The target is a WYL domain-containing protein from Streptomyces, and the sequence used here may represent just one domain of it.

Target sequence: MAALVYAPAATVVERIGRWSTVEEVDAERCRVSMTTDSLDWPALALGALGAEFRVLEPAELVGQLRDWAARFDRAGRG

The binder is an antibody Fv, numbered sequentially along each chain.

Starting design: VH: EVQLVQSGAEVKKPGESLRISCKGSGYSNTVEFDSWVRQMPGKGLEWMGRIDADFSKTNYSPSFQGHVTLSADKSISTAYLQWSSLKASDTAIYYCARKVVSPYTDRDSWGQGTLVTVSS VL: DIQMTQSPSSLSASVGDRVTITCRASQSDESYLNWYQQKPGKAPKLLIYARSKLESGVPSRFSGRLSGTDFTLTISSLQPEDFATYYCQQEGPYLYTFGQGTKVEIK

Predicted structure:
Amino acid sequence: MAALVYAPAATVVERIGRWSTVEEVDAERCRVSMTTDSLDWPALALGALGAEFRVLEPAELVGQLRDWAARFDRAGRG
Amino acid sequence: EVQLVQSGAEVKKPGESLRISCKGSGYSNTVEFDSWVRQMPGKGLEWMGRIDADFSKTNYSPSFQGHVTLSADKSISTAYLQWSSLKASDTAIYYCARKVVSPYTDRDSWGQGTLVTVSS
Amino acid sequence: DIQMTQSPSSLSASVGDRVTITCRASQSDESYLNWYQQKPGKAPKLLIYARSKLESGVPSRFSGRLSGTDFTLTISSLQPEDFATYYCQQEGPYLYTFGQGTKVEIK
Repeated sequence: MAALVYAPAATVVERIGRWSTVEEVDAERCRVSMTTDSLDWPALALGALGAEFRVLEPAELVGQLRDWAARFDRAGRG
Repeated sequence: EVQLVQSGAEVKKPGESLRISCKGSGYSNTVEFDSWVRQMPGKGLEWMGRIDADFSKTNYSPSFQGHVTLSADKSISTAYLQWSSLKASDTAIYYCARKVVSPYTDRDSWGQGTLVTVSS
Repeated sequence: DIQMTQSPSSLSASVGDRVTITCRASQSDESYLNWYQQKPGKAPKLLIYARSKLESGVPSRFSGRLSGTDFTLTISSLQPEDFATYYCQQEGPYLYTFGQGTKVEIK
């Protein structure tokens, strides 16, 4: 999977660099990639960063994130 | 292959408005960042500002803040540079530069430039 | 105030010469730094990105290095097609800044 993260590469490397490849795009943005059998790990890692991001691949991750958002919204109602 | 085509040369008078465009092709499913760069006759490159089309965020060079407006329409891969009131000192070539971010690499592409001549 | 001080402003060299152009960044750090080549009447062309990475299709005689605040472009063996104006650029969080340019003339 790959995503564009709106945070400095150094900050992202500190948080998730053990499980990902982080490449600079510019001073405030980086591309994050992971080789994984499950999209659960990318979803957790990206979600925990607290930064804005855009999924570059795969399209299935976008669907999973939408499903998680709906589930989290239901869990938070109350 | 990423290609950027800018709108044609313009001849204007001081006080007139103008919008020039930069249309991209040759890519899909990407994130795009656009910069505009001015080059006055015989002078170097000046960065004017940038726009992130996905979040509609702009940053302007202090020298151009309030003088120009950047906008984009991602649905047609087009960025715009606009003046509400041109000055003779706006005579220059204007380049768009686009960084196209893909899963494996970034691609940097430049338009051919748009000559804007502002004279009384 | 981020200024890229580029030197020299011009130089003359012979085919085959080793040419070095220097930009001084305002800060010593992990700045995102690029080199561009511009020929008369043409748009700039990216040569070096991320301090030292060679853009696809750029000949291997071009190289970039950042040491402290000294950001250098080296052409190991100048070719006739290399006469052009060269610009360094820094990409900051909110500001991008070009150096003033170096015109390379072939003797």

The site spans target strand residues, including Leu4, Glu24 to Asp26, Arg29, Arg31, Arg54, Leu56 and Glu57, and loop residues Tyr6, Ala27, Glu28 and Glu52. Nothing here was measured: structures and effects on binding are all model predictions. Each candidate is built on the current lead, initially the starting design, and compared with it.

What happens on changing heavy-chain serine 102 to threonine and light-chain glutamate 91 to glutamine? The modelled interface improves, and both edits carry forward. Position 102, in CDR-H3, only grazes target Arg31 and Leu56 either way. Glu91, in CDR-L3, sat near the target's negative Asp26, so neutral glutamine plausibly relieves repulsion. The heavy-chain Thr105 backbone also gains a hydrogen bond to target Arg31, and light-chain Pro93 settles against target Glu28.

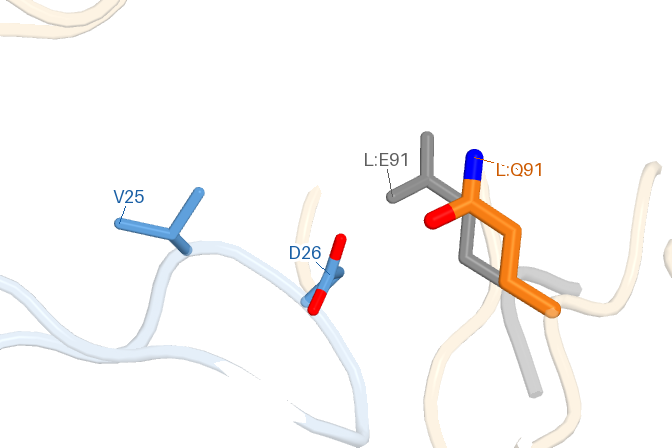
Light-chain glutamate 91 to glutamine near target Val25 and Asp26, with the old side chain gray, the new one orange and target residues blue. These views use one predicted model apiece and draw its polar contacts as dashes; the text follows the consensus of the predictions, so the two can differ.

How does a candidate fare with heavy-chain aspartate 54 to serine and valine 101 to alanine? It ranks far lower, and the model cannot place it reliably. Asp54, in CDR-H2, lay at the fringe of target Tyr6 and Arg54, while Val101 brushed Leu4, Val25, Arg31 and Leu56. Such light contacts do not explain so large a drop.

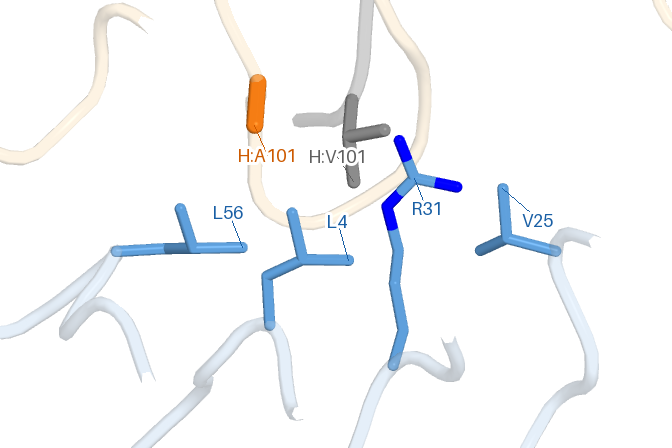
Heavy-chain valine 101 to alanine, with target Leu4, Val25, Arg31 and Leu56.

What about heavy-chain threonine 102 to tyrosine with tyrosine 104 to tryptophan? The pair is predicted to be severely damaging, and no dependable binding geometry emerges. Tyr104 hydrogen-bonded to target Glu57 and, through its backbone, to Arg31. Tryptophan lacks the hydroxyl, and the added bulk at both positions may crowd the loop.

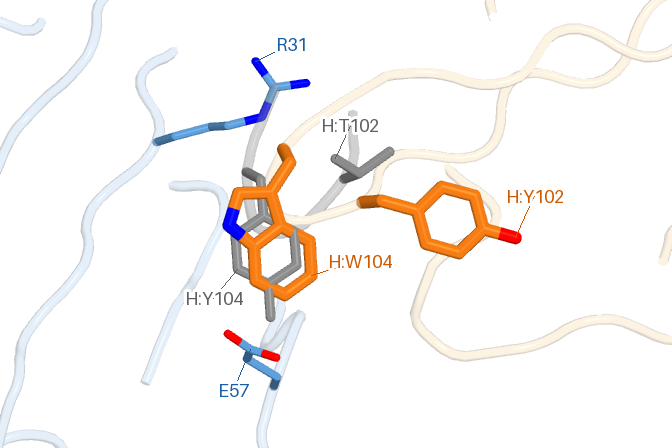
Heavy-chain tyrosine 104 to tryptophan and threonine 102 to tyrosine, with target Arg31 and Glu57.

What follows from heavy-chain proline 103 to leucine and aspartate 106 to isoleucine? The modelled interface deteriorates. Leu103 keeps proline's contacts with target Leu56 and Glu57 and adds a backbone hydrogen bond to Arg31. Ile106 rests against target Glu23 and Val25 but cannot form aspartate's salt bridge to Arg31, and heavy-chain Tyr104 loses its bond to Glu57. The polar losses seem to outweigh the gains.

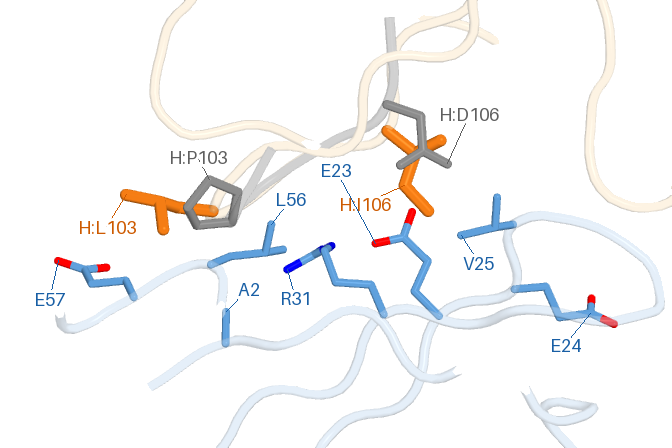
Heavy-chain proline 103 to leucine and aspartate 106 to isoleucine, with target residues including Val25, Arg31, Leu56 and Glu57.

Where does heavy-chain aspartate 54 to serine lead when paired with proline 103 to arginine? This candidate ranks lower. Ser54 stays peripheral to target Tyr6 and Arg54. Arg103 forms a salt bridge with target Glu57 but gives up Leu56, and heavy-chain Tyr104 again loses its bond to Glu57. The milder drop hints that alanine at 101 contributed to the earlier collapse.

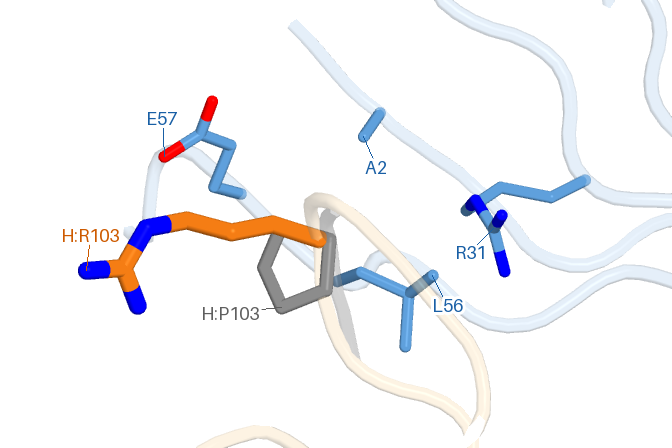
Heavy-chain proline 103 to arginine, with target Ala2, Arg31, Leu56 and Glu57.

What is the effect of heavy-chain aspartate 52 to tryptophan and proline 103 to alanine? Together they are predicted to stabilize the complex, and both join the current lead. Trp52, in CDR-H2, trades a hydrogen bond to target Tyr6 and a salt bridge to Arg29 for broad contact with Tyr6, Glu28 and Arg29. Ala103 leaves target Leu56 but still meets Glu57, and its backbone, freed of the proline ring, bonds to Arg31. CDR-H1 rearranges too: heavy-chain Glu32 engages target Tyr6 and Arg54 as heavy-chain Val31 withdraws from Leu4 and Arg54.

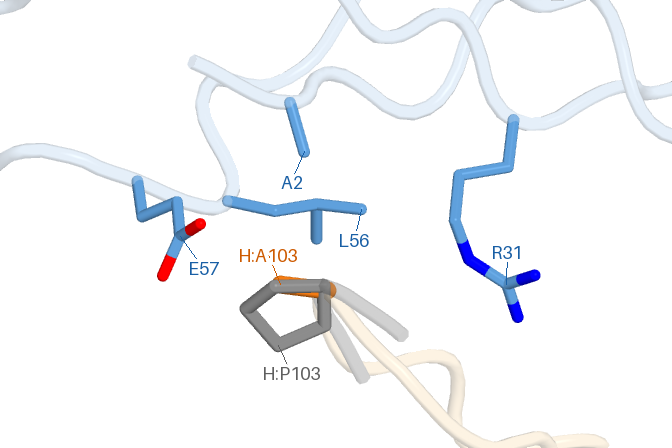
Heavy-chain proline 103 to alanine, with target Ala2, Arg31, Leu56 and Glu57.

How does the complex respond to heavy-chain glutamate 32 to glycine and alanine 103 to threonine? Its modelled interface deteriorates sharply, leaving no trustworthy placement. Glycine cannot supply Glu32's hydrogen bond to target Tyr6 or its salt bridge to Arg54. Branched threonine may also fit poorly where alanine met target Arg31 and Glu57.

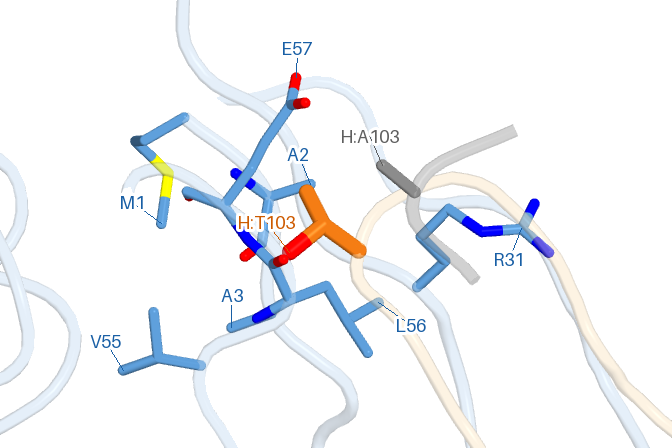
Heavy-chain alanine 103 to threonine, laid onto the earlier design's pose, with target residues including Ala2, Arg31, Leu56 and Glu57.

What comes of light-chain tyrosine 32 to asparagine and arginine 51 to leucine? They are predicted to destabilize the complex greatly. Tyr32, in CDR-L1, lay across target Glu24 through Ala27. Asparagine keeps its hydrogen bond to the Val25 backbone and adds one to Glu24, but loses that broad coverage. Leu51, in CDR-L2, abandons arginine's salt bridge to Glu24. This acidic stretch appears to prefer the ring, the positive charge, or both.

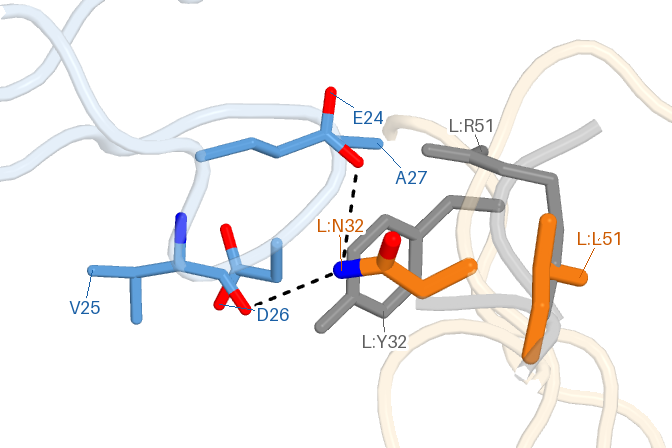
Light-chain tyrosine 32 to asparagine and arginine 51 to leucine, with target Glu24, Val25, Asp26 and Ala27.

And light-chain glutamine 91 to glutamate with glycine 92 to arginine? The candidate ranks much lower. Glu91 keeps glutamine's hydrogen bond to the target Ala27 backbone but returns a negative charge to the vicinity of Asp26. Arg92 merely skims Ala27, forming no salt bridge, and heavy-chain Glu32 loses target Tyr6 and Arg54.

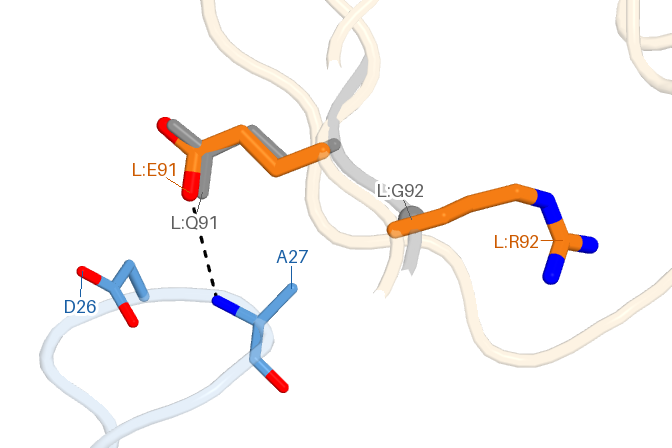
Light-chain glutamine 91 to glutamate and glycine 92 to arginine, with target Asp26 and Ala27.

What if light-chain glutamine 91 to glutamate comes with glycine 92 to glutamine instead? This is predicted to be highly damaging, with the binder's position left uncertain. Repulsion from target Asp26 is a likely shared cause. However, both candidates also replace Gly92, whose small size or flexibility may matter beside target Ala27 and Glu28.

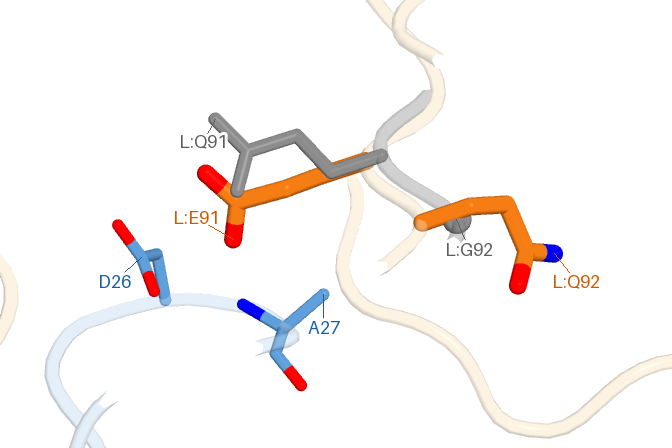
Light-chain glutamine 91 to glutamate and glycine 92 to glutamine, laid onto the earlier design's pose, with target Asp26 and Ala27.

How do heavy-chain phenylalanine 33 to leucine and light-chain tyrosine 94 to glycine compare with the current lead? They are predicted to be advantageous, and both are kept. Position 33 has no lasting target contact before or after. Gly94 retains the backbone hydrogen bond to target Glu28 while shedding the ring that leaned on it. Heavy-chain Glu32 fits closer to target Arg54 and heavy-chain Tyr104 less closely to Glu57, but these shifts hardly explain the gain.

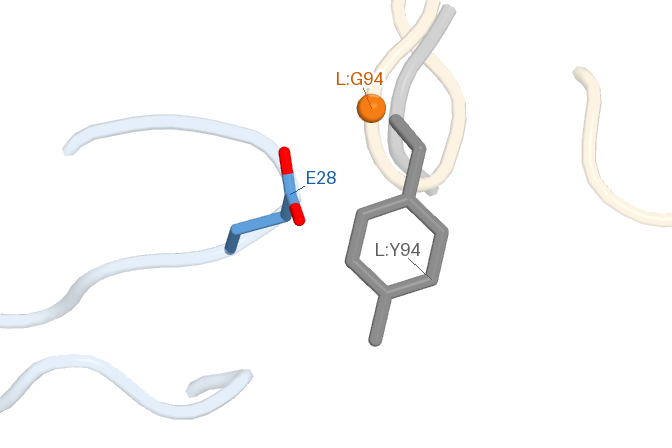
Light-chain tyrosine 94 to glycine, with target Glu28.

What results from heavy-chain tryptophan 52 to aspartate and threonine 105 to glycine? The modelled interface deteriorates. Asp52 recovers its hydrogen bond to target Tyr6 and salt bridge to Arg29, yet heavy-chain Glu32 loses Tyr6 and its close fit against Arg54. Position 105 remains marginal to target Arg31. Tryptophan may help by supporting the arrangement around Glu32.

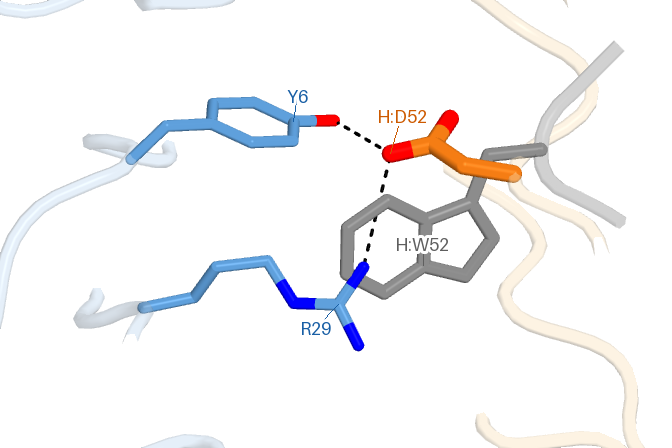
Heavy-chain tryptophan 52 to aspartate, with the old binder laid onto the new pose beside target Tyr6 and Arg29.

What does heavy-chain threonine 105 to glycine do alongside light-chain proline 93 to lysine? The pair is predicted to be tolerated, ranking about level, so the current lead stands. Both positions remain at the edge of the interface, 105 by target Arg31 and 93 by Glu28. Unless the edits cancel out, this points to Asp52 as the previous candidate's weakness.

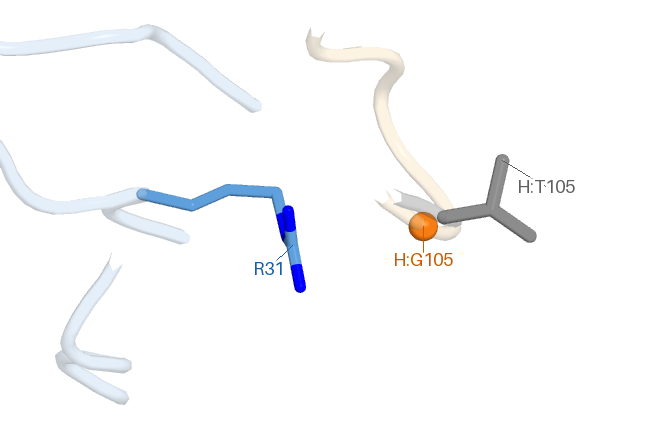
Heavy-chain threonine 105 to glycine, with target Arg31.

How does heavy-chain phenylalanine 55 to leucine fare with threonine 105 to glycine? It ranks lower. Phe55, in CDR-H2, covered target Tyr6, Glu52 and Arg54, whereas leucine misses Arg54, and heavy-chain Glu32 again slips from Tyr6. Gly105 still only grazes target Arg31, so the missing ring, a good surface for an arginine to lie against, is the likelier cause.

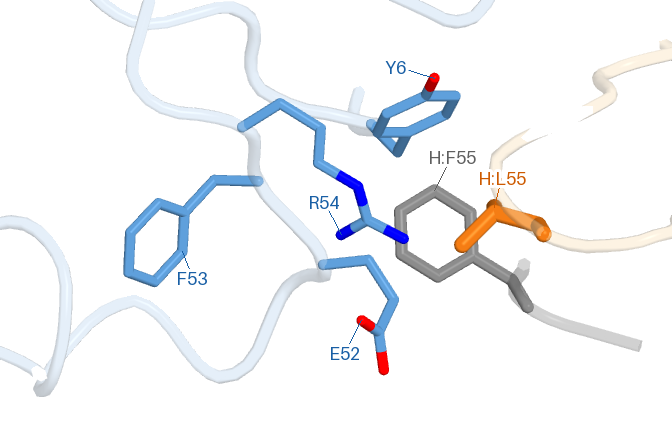
Heavy-chain phenylalanine 55 to leucine, with target Tyr6, Glu52, Phe53 and Arg54.

What happens when heavy-chain tryptophan 52 to aspartate and phenylalanine 55 to leucine are combined? They are predicted to destabilize the complex. Asp52 bonds to target Tyr6 and Arg29, but Leu55 now reaches only Tyr6. Once more, heavy-chain Val31 moves onto target Leu4 and Arg54 while heavy-chain Glu32 loses contacts, suggesting that the rings favor the arrangement with Glu32 engaged.

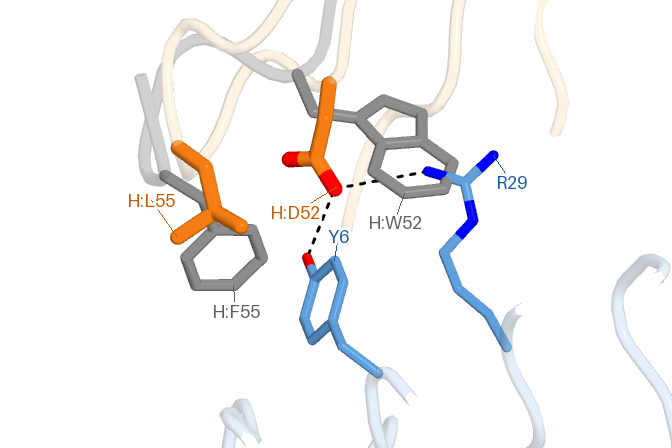
Heavy-chain tryptophan 52 to aspartate and phenylalanine 55 to leucine, with the old binder laid onto the new pose beside target Tyr6 and Arg29.

What about heavy-chain glutamate 32 to aspartate and arginine 50 to histidine? This candidate ranks lower. Asp32 preserves the hydrogen bond to target Tyr6 and the salt bridges to Arg29 and Arg54, but the shorter side chain no longer lies along Arg54. His50, in CDR-H2, forfeits arginine's salt bridge to target Glu28, and heavy-chain Asp34 loses its own to Arg29. Reach and charge may both matter.

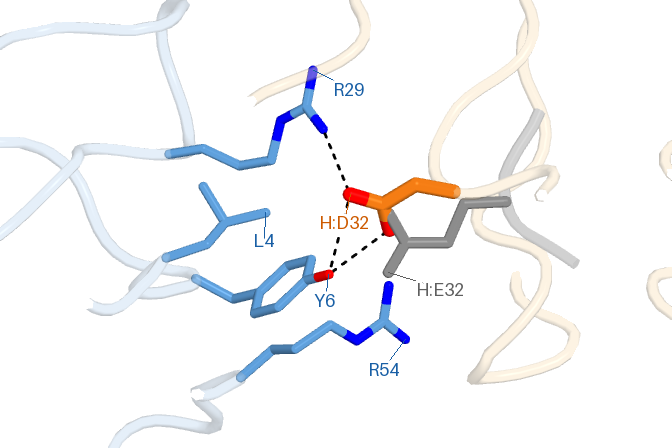
Heavy-chain glutamate 32 to aspartate, with target Leu4, Tyr6, Arg29 and Arg54.

The best design overall carries the edits to heavy-chain Leu33, Trp52, Thr102 and Ala103 and light-chain Gln91 and Gly94. It ranks far higher than the start, although its predicted interface is only moderately confident.

Final design: VH: EVQLVQSGAEVKKPGESLRISCKGSGYSNTVELDSWVRQMPGKGLEWMGRIWADFSKTNYSPSFQGHVTLSADKSISTAYLQWSSLKASDTAIYYCARKVVTAYTDRDSWGQGTLVTVSS VL: DIQMTQSPSSLSASVGDRVTITCRASQSDESYLNWYQQKPGKAPKLLIYARSKLESGVPSRFSGRLSGTDFTLTISSLQPEDFATYYCQQQGPGLYTFGQGTKVEIK

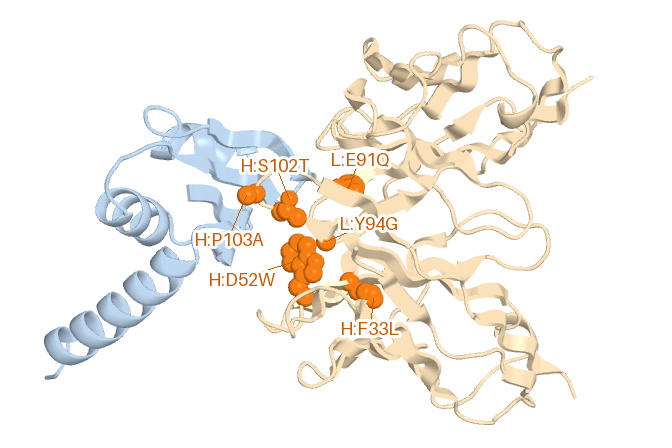
The whole final complex, with the target pale blue, the binder pale orange and side chains that differ from the start as orange spheres.

Because the edits came in pairs, preferences at single positions remain inferences. Around target Tyr6, Arg29 and Arg54, the predictions favor aromatic heavy-chain Trp52 and Phe55 together with the long acidic Glu32. In CDR-H3 they favor Val101 against target Leu4 and Val25, a small Ala103, Tyr104 bonding to Glu57, and Asp106 pairing with Arg31. Along target Glu24 to Glu28, they favor the ring of light-chain Tyr32, neutral light-chain Gln91, and positive charges from light-chain Arg51 and heavy-chain Arg50. They disfavor an acid at light-chain 91 combined with a larger residue at 92, extra bulk at heavy-chain 102 to 104, and replacing the rings that cover target Tyr6, even when polar bonds are gained in exchange.